Client: The site on my target, ribosome-binding factor A from Planctomycetota, has a phenylalanine on a strand, next to a short loop of glycine and valine. What does a nanobody need there and nearby?

Target: MPSIRQEKMARVIKEAVSEAIANHLSDPRIEGFISVTQVNLPPDLRFADVYLSVFGVSEKAVMLTFKAITHASHRIQSVVSNRWHSKYCPTLRFHLDENFKKTLETMKLIEEANKAHEEKEKAEKEQQEQDDNPQQDQ

Starting nanobody: QVQLVESGGGLVQPGGRLRLSCAASGFTSRLRIMQWYRQSPGTERELVAAISLSRGSTDYGDSVKGRFTISRDNAKTTVYLEMNSLKPEDTATYYCSASRRIRMYWGRGTQVTVSS

Predicted structure:
Amino acid sequence: MPSIRQEKMARVIKEAVSEAIANHLSDPRIEGFISVTQVNLPPDLRFADVYLSVFGVSEKAVMLTFKAITHASHRIQSVVSNRWHSKYCPTLRFHLDENFKKTLETMKLIEEANKAHEEKEKAEKEQQEQDDNPQQDQ
Amino acid sequence: QVQLVESGGGLVQPGGRLRLSCAASGFTSRLRIMQWYRQSPGTERELVAAISLSRGSTDYGDSVKGRFTISRDNAKTTVYLEMNSLKPEDTATYYCSASRRIRMYWGRGTQVTVSS
């Protein structure tokens, strides 16, 4: 049973990994819809097991997307480490979660992403304007 | 303003045909996948069809394979769902969805009713 500390750490990692995948990867092989479904920390806290659900229109597209994410593991690790409170950040290990097709699971993941997106949307309103015109006053 | 707008729903007899459309607007980034989901009252929302906008590959839910066809326009801003051999069990609200990475967007839905 994970401790309250392990659960809090897992939430931080889940949010940071989600942001890294959304905003910090440029690999064109990333096509599918991706969700971080679970983060599990063993008691020694050396590793964090990150479970990804990937939806793609073919098994090949799913596997290419997953491989692109794992290929970028050092980039994702860097984003997570920048948000880590202590000197030691767990090493990320990525796993493919094949339960994405369950409709109820998808709706729960969408609700969680929408809450995080609403908070980021306030900050990212300026980023979207920067992509088009960084001098825009609004 | 990000928007997905469905159209083409309506009332049709069993064995009939309908074509749904979903137009995407207001996106500053290229969409990768567009999808159709459906939901009947008291049930979970289920995947009907999906298409890769860049590659054109498609996937279908088991209950609609061979009867429904998803396609896209040349501009990759509109997707269609051709529904043939409609059954009363296909009665549902049909939702268009679009996704890129961790973000998923939804339309408000269009009603399809298959009844004599």

Consultant: Every structure and outcome here is a prediction, with no measured affinity behind it. Numbering is sequential along each chain, not by an antibody scheme. That phenylalanine is target F55, contacted by binder Q35 and L47. The binder's CDR3 lies against target F33 and the helix carrying A22.

Client: What about R to K at position 32 and S to Y at 52?

Consultant: Computed binding goes down, so the starting design remains the baseline. Binder R32 rests against target E31, while S52 hydrogen-bonds to E31 and touches V57. Tyrosine may crowd that spot, but the variant has no reliable placement.

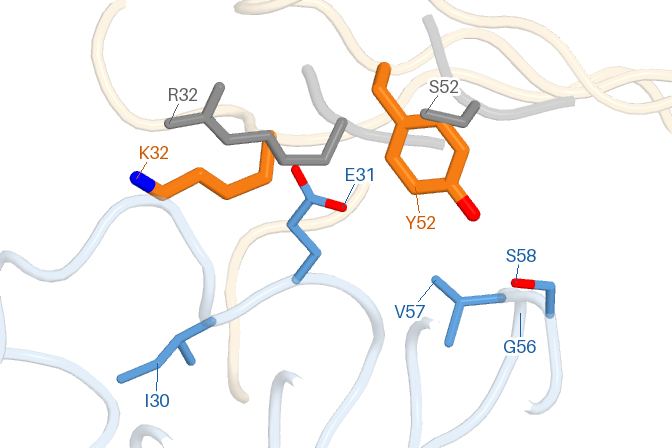
Replacements at 32 and 52 near target E31 and V57, with old side chains gray, new ones orange and target residues blue. Dashes in these pictures mark polar contacts in a single prediction; some don't hold up in repeat predictions, and the text doesn't count them.

Client: And I to F at 102, R to N at 103 and M to S at 104?

Consultant: Predicted binding is much weaker, with no dependable pose. Binder I102 fits against target S18, I21 and A22, R103 against H117, and M104 against F33 and I110. Phenylalanine may be too bulky, or serine may sacrifice hydrophobic contact.

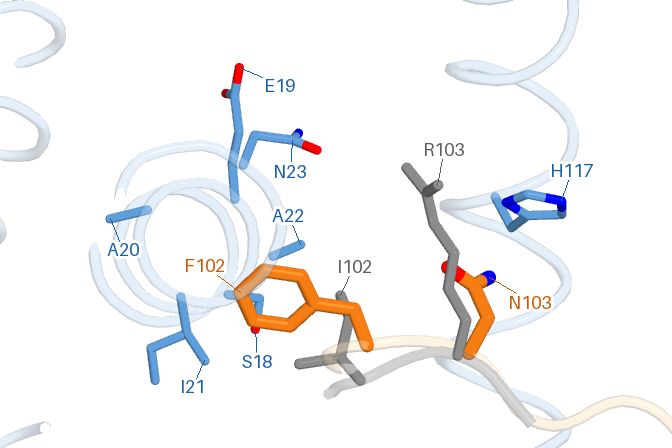
Replacements at 102 and 103 near target S18, A22 and H117, overlaid on the earlier pose.

Client: Suppose Q to Y at 35 accompanies R to N at 103?

Consultant: That is predicted to stabilize the complex greatly, and it becomes the baseline. Binder Y35 meets target F55 as glutamine did, probably with a better aromatic fit. N103 keeps the contact with target H117 and adds a hydrogen bond. The pose shifts, letting binder R100 bond to target A22's backbone and I102 reach I34. Neither replacement can take sole credit.

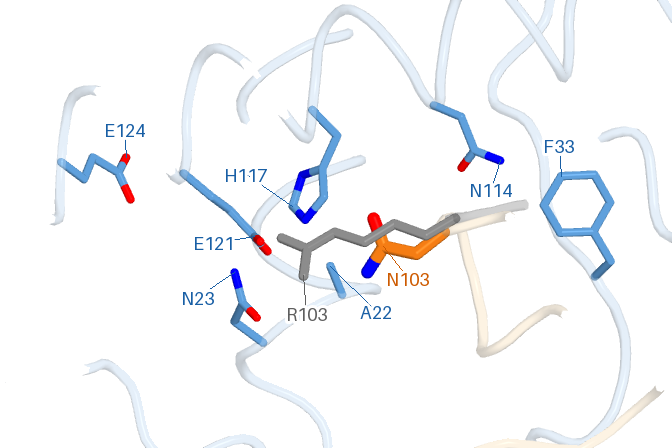
The replacement at 103 among target N114, H117 and E121.

Client: What about Y to Q at 35, R to E at 100 and N to G at 103?

Consultant: Computed binding drops sharply, and the fit becomes uncertain. Binder R100 bonds to target A22 and pairs with D137, which glutamate would tend to repel. The ring against target F55 and the side chain bonding to H117 also disappear.

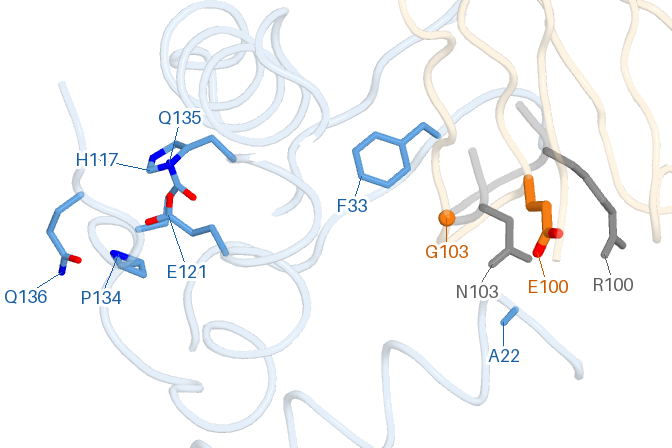
Replacements at 100 and 103 near target A22 and H117.

Client: How about R to I at 30, I to V at 33 and R to S at 101?

Consultant: They are predicted to be very damaging, leaving no trustworthy pose. Binder R101 hydrogen-bonds to the backbone of target I21 and L25, beyond serine's likely reach. Isoleucine cannot keep R30's salt bridge to target D137, and valine offers target G32, F55 and V57 less surface.

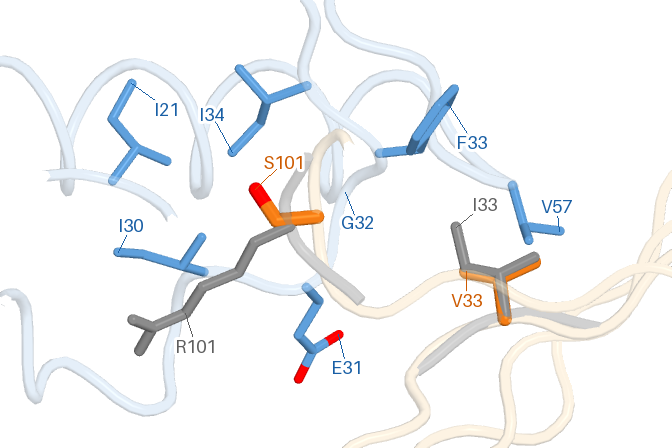
Replacements at 33 and 101 near target I21, I30 and V57, overlaid on the earlier pose.

Client: And Y to Q at 35 with R to S at 100?

Consultant: Predicted binding is far weaker. In a shifted pose, binder Q35 only grazes target G56, and binder I33 and A50 also leave target F55. S100 skims target G32 and F33, without arginine's bonds to A22 and D137. Both losses plausibly matter.

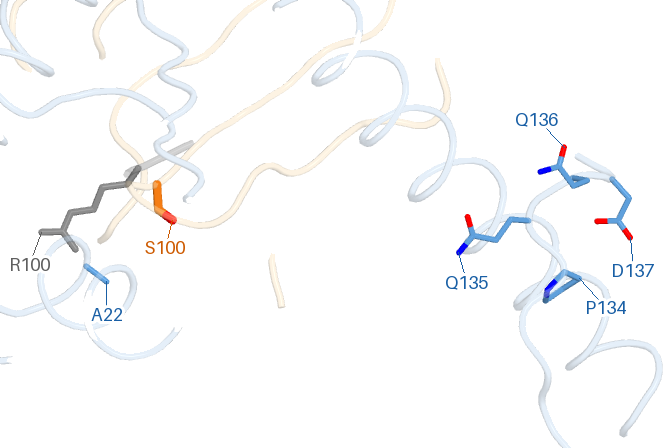
The replacement at 100 near target A22 and D137.

Client: What of S to R at 29, D to G at 59 and R to M at 101?

Consultant: They are predicted to destabilize the complex severely, and no clear arrangement emerges. Binder S29 and D59 only brush the target, so suspicion falls on 101. Methionine is long, but cannot donate arginine's hydrogen bonds to the target backbone.

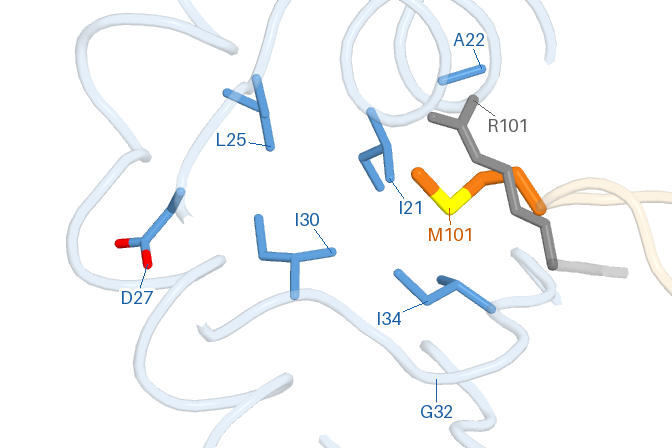
The replacement at 101 among target I21, L25 and I30.

Client: Take Y to Q at 35, N to G at 103 and M to R at 104.

Consultant: Computed binding falls steeply, without a credible pose. Binder M104 lies against target F33 and N114, and a charge may sit poorly beside that ring. Losing the tyrosine at target F55 and the bond to H117 could also explain it.

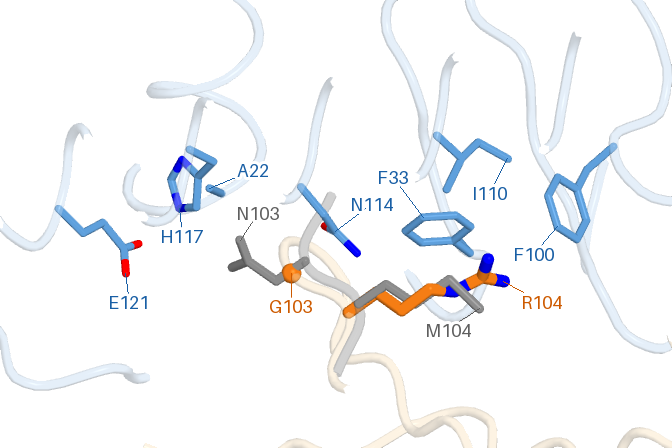
Replacements at 103 and 104 near target F33, N114 and H117, overlaid on the earlier pose.

Client: What happens with T to S at 58 and R to L at 101?

Consultant: Predicted binding is much weaker, and the placement is unresolved. Binder T58 hardly reaches target V57, and serine is a mild change. The likelier cause is leucine, which suits hydrophobic neighbours but cannot bond to the backbone of target I21 and L25.

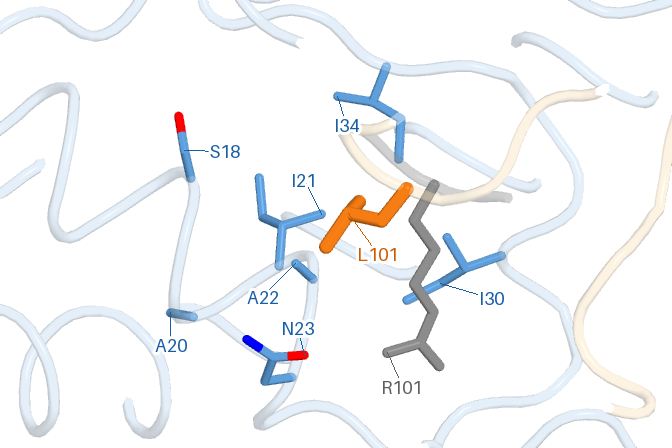
The replacement at 101 near target I21, A22 and I30, overlaid on the earlier pose.

Client: And Y to D at 35 with S to Y at 52?

Consultant: The pair is predicted to be highly damaging, with no convincing fit. Aspartate would put a charge against target F55, while tyrosine may again be too large beside target V57.

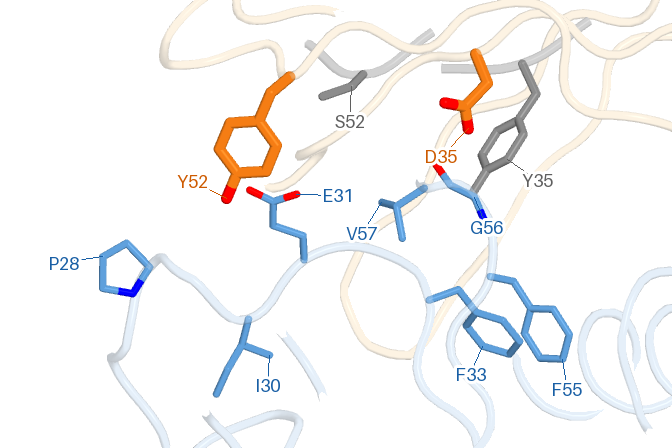
Replacements at 35 and 52 near target F55 and V57.

Client: Consider Y to Q at 35, N to R at 103 and M to L at 104.

Consultant: Computed binding goes down a long way. Yet binder R103 bonds to target H117 and gains a salt bridge to E121, while L104 keeps F33. Q35 still touches target F55, but the shifted pose takes binder I33 and A50 off it, and S52 off V57. The added polar contacts apparently cannot compensate.

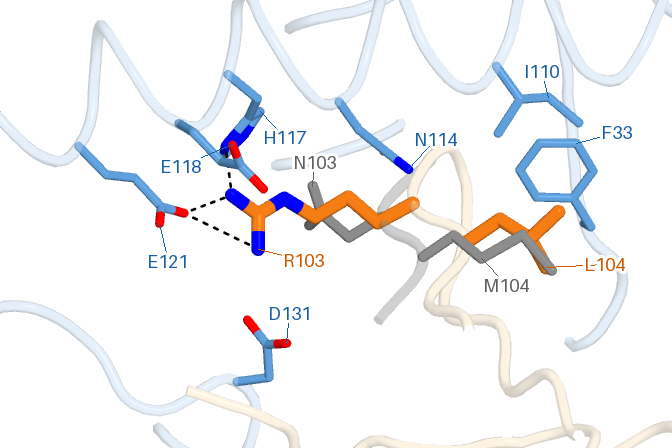
Replacements at 103 and 104 near target F33, H117 and E121.

Client: What about I to E at 33, D to G at 59 and R to N at 100?

Consultant: These are predicted to destabilize the complex heavily, and the pose is doubtful. Glutamate would bring charge to the nonpolar patch of target G32, F55 and V57. Asparagine cannot form R100's salt bridge to target D137, and binder D59 has little contact to lose.

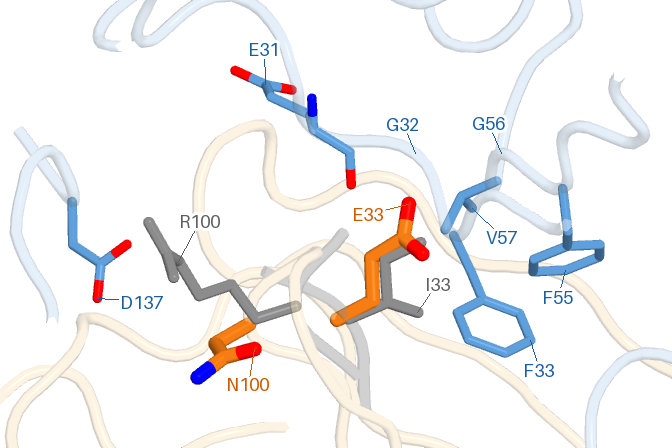
Replacements at 33 and 100 near target F55, V57 and D137, overlaid on the earlier pose.

Client: And D to Q at 59 with S to Y at 99?

Consultant: Predicted binding is far weaker, with no settled pose. Binder D59 is peripheral, whereas S99 sits directly against target F33, where tyrosine probably lacks room.

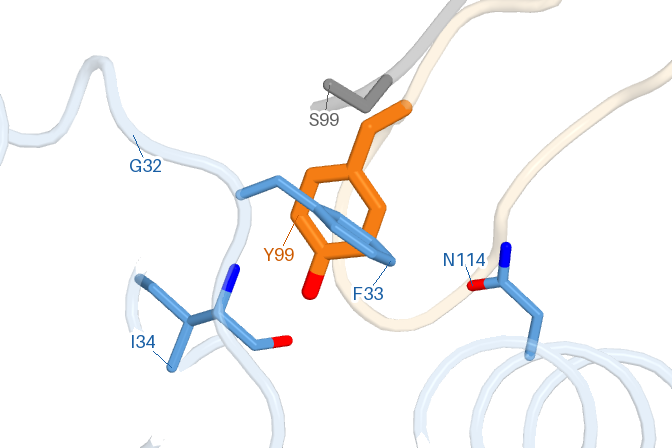
The replacement at 99 beside target F33, overlaid on the earlier pose.

Client: How do Y to I at 35, D to S at 59 and I to L at 102 fare?

Consultant: Computed binding declines markedly, although binder S59 gains a hydrogen bond to target V57's backbone. I35 still meets target F55, but the pose moves, and binder A50 loses F55 while S52 loses V57. L102 keeps target S18, A22 and I34 but misses I21 and H117. Shape seems to matter beyond hydrophobicity.

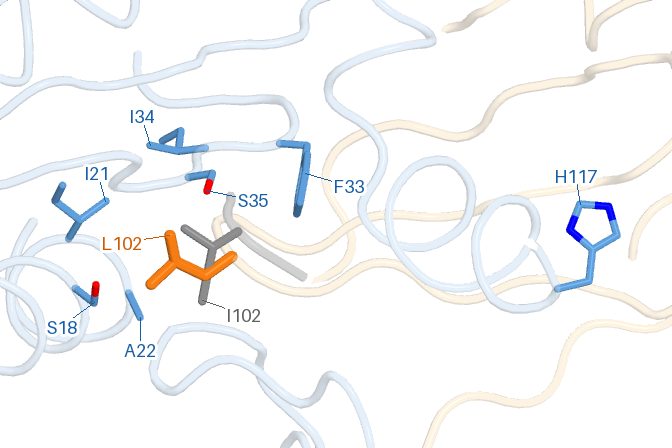
The replacement at 102 among target S18, I21, A22 and I34.

Client: What about S to N at 54, S to T at 57 and N to Y at 103?

Consultant: The set is predicted to be advantageous and becomes the baseline. As the pose adjusts, binder T57 settles against target V57, which serine only grazed, and Y103 trades the bond to target H117 for contact with A22. N54 loses serine's hydrogen bond to target E31, and binder R101 loses some contact with I21. Added nonpolar contact may outweigh those losses, though no replacement is isolated.

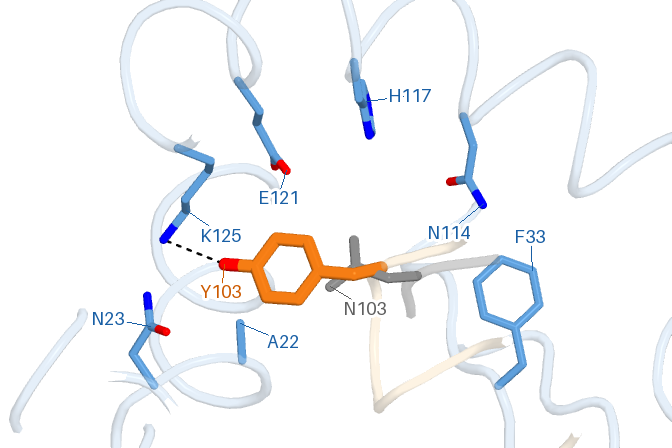
The replacement at 103 near target A22 and H117.

Client: And I to F at 33, R to Y at 100 and Y to H at 105?

Consultant: Predicted binding is much weaker, and no reliable pose remains. Phenylalanine may overfill I33's place against target G32, F55 and V57, and tyrosine may forfeit R100's bond to target A22. Binder Y105 has no steady target contact to explain an effect.

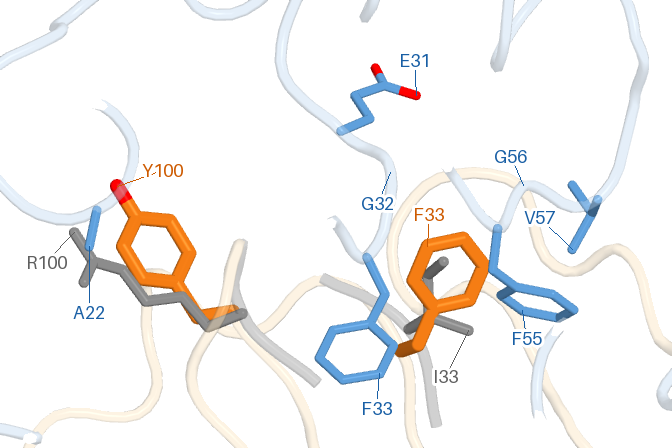
Replacements at 33 and 100 near target A22, F55 and V57.

Client: Which design comes out best?

Consultant: The one carrying Y35, N54, T57 and Y103, with a confidently modelled interface and far stronger predicted binding than the start.

Final nanobody: QVQLVESGGGLVQPGGRLRLSCAASGFTSRLRIMYWYRQSPGTERELVAAISLNRGTTDYGDSVKGRFTISRDNAKTTVYLEMNSLKPEDTATYYCSASRRIYMYWGRGTQVTVSS

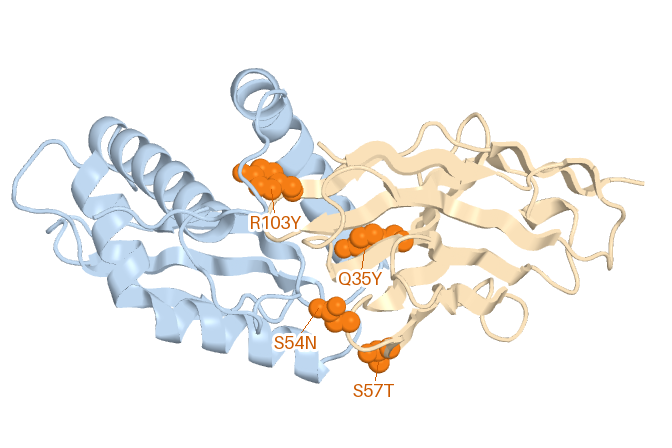
The final complex, with the target pale blue, the binder pale orange and side chains differing from the start as orange spheres.

Client: So what does this target want?

Consultant: The predictions favor nonpolar cover over target F55 and V57, from binder Y35, I33, L47, A50 and T57, with a small serine at 52. In CDR3 they favor arginines at 100 and 101 for bonding to the target backbone, small S99 and flexible M104 against target F33, and I102 and Y103 against target A22. Binder R55 supplies a salt bridge to target E31.

They disfavor acidic residues at binder 33 and 35, bulky rings at 33, 52, 99 and 102, and giving up Y35 or either CDR3 arginine. Because the replacements come in groups, each of these preferences is an inference.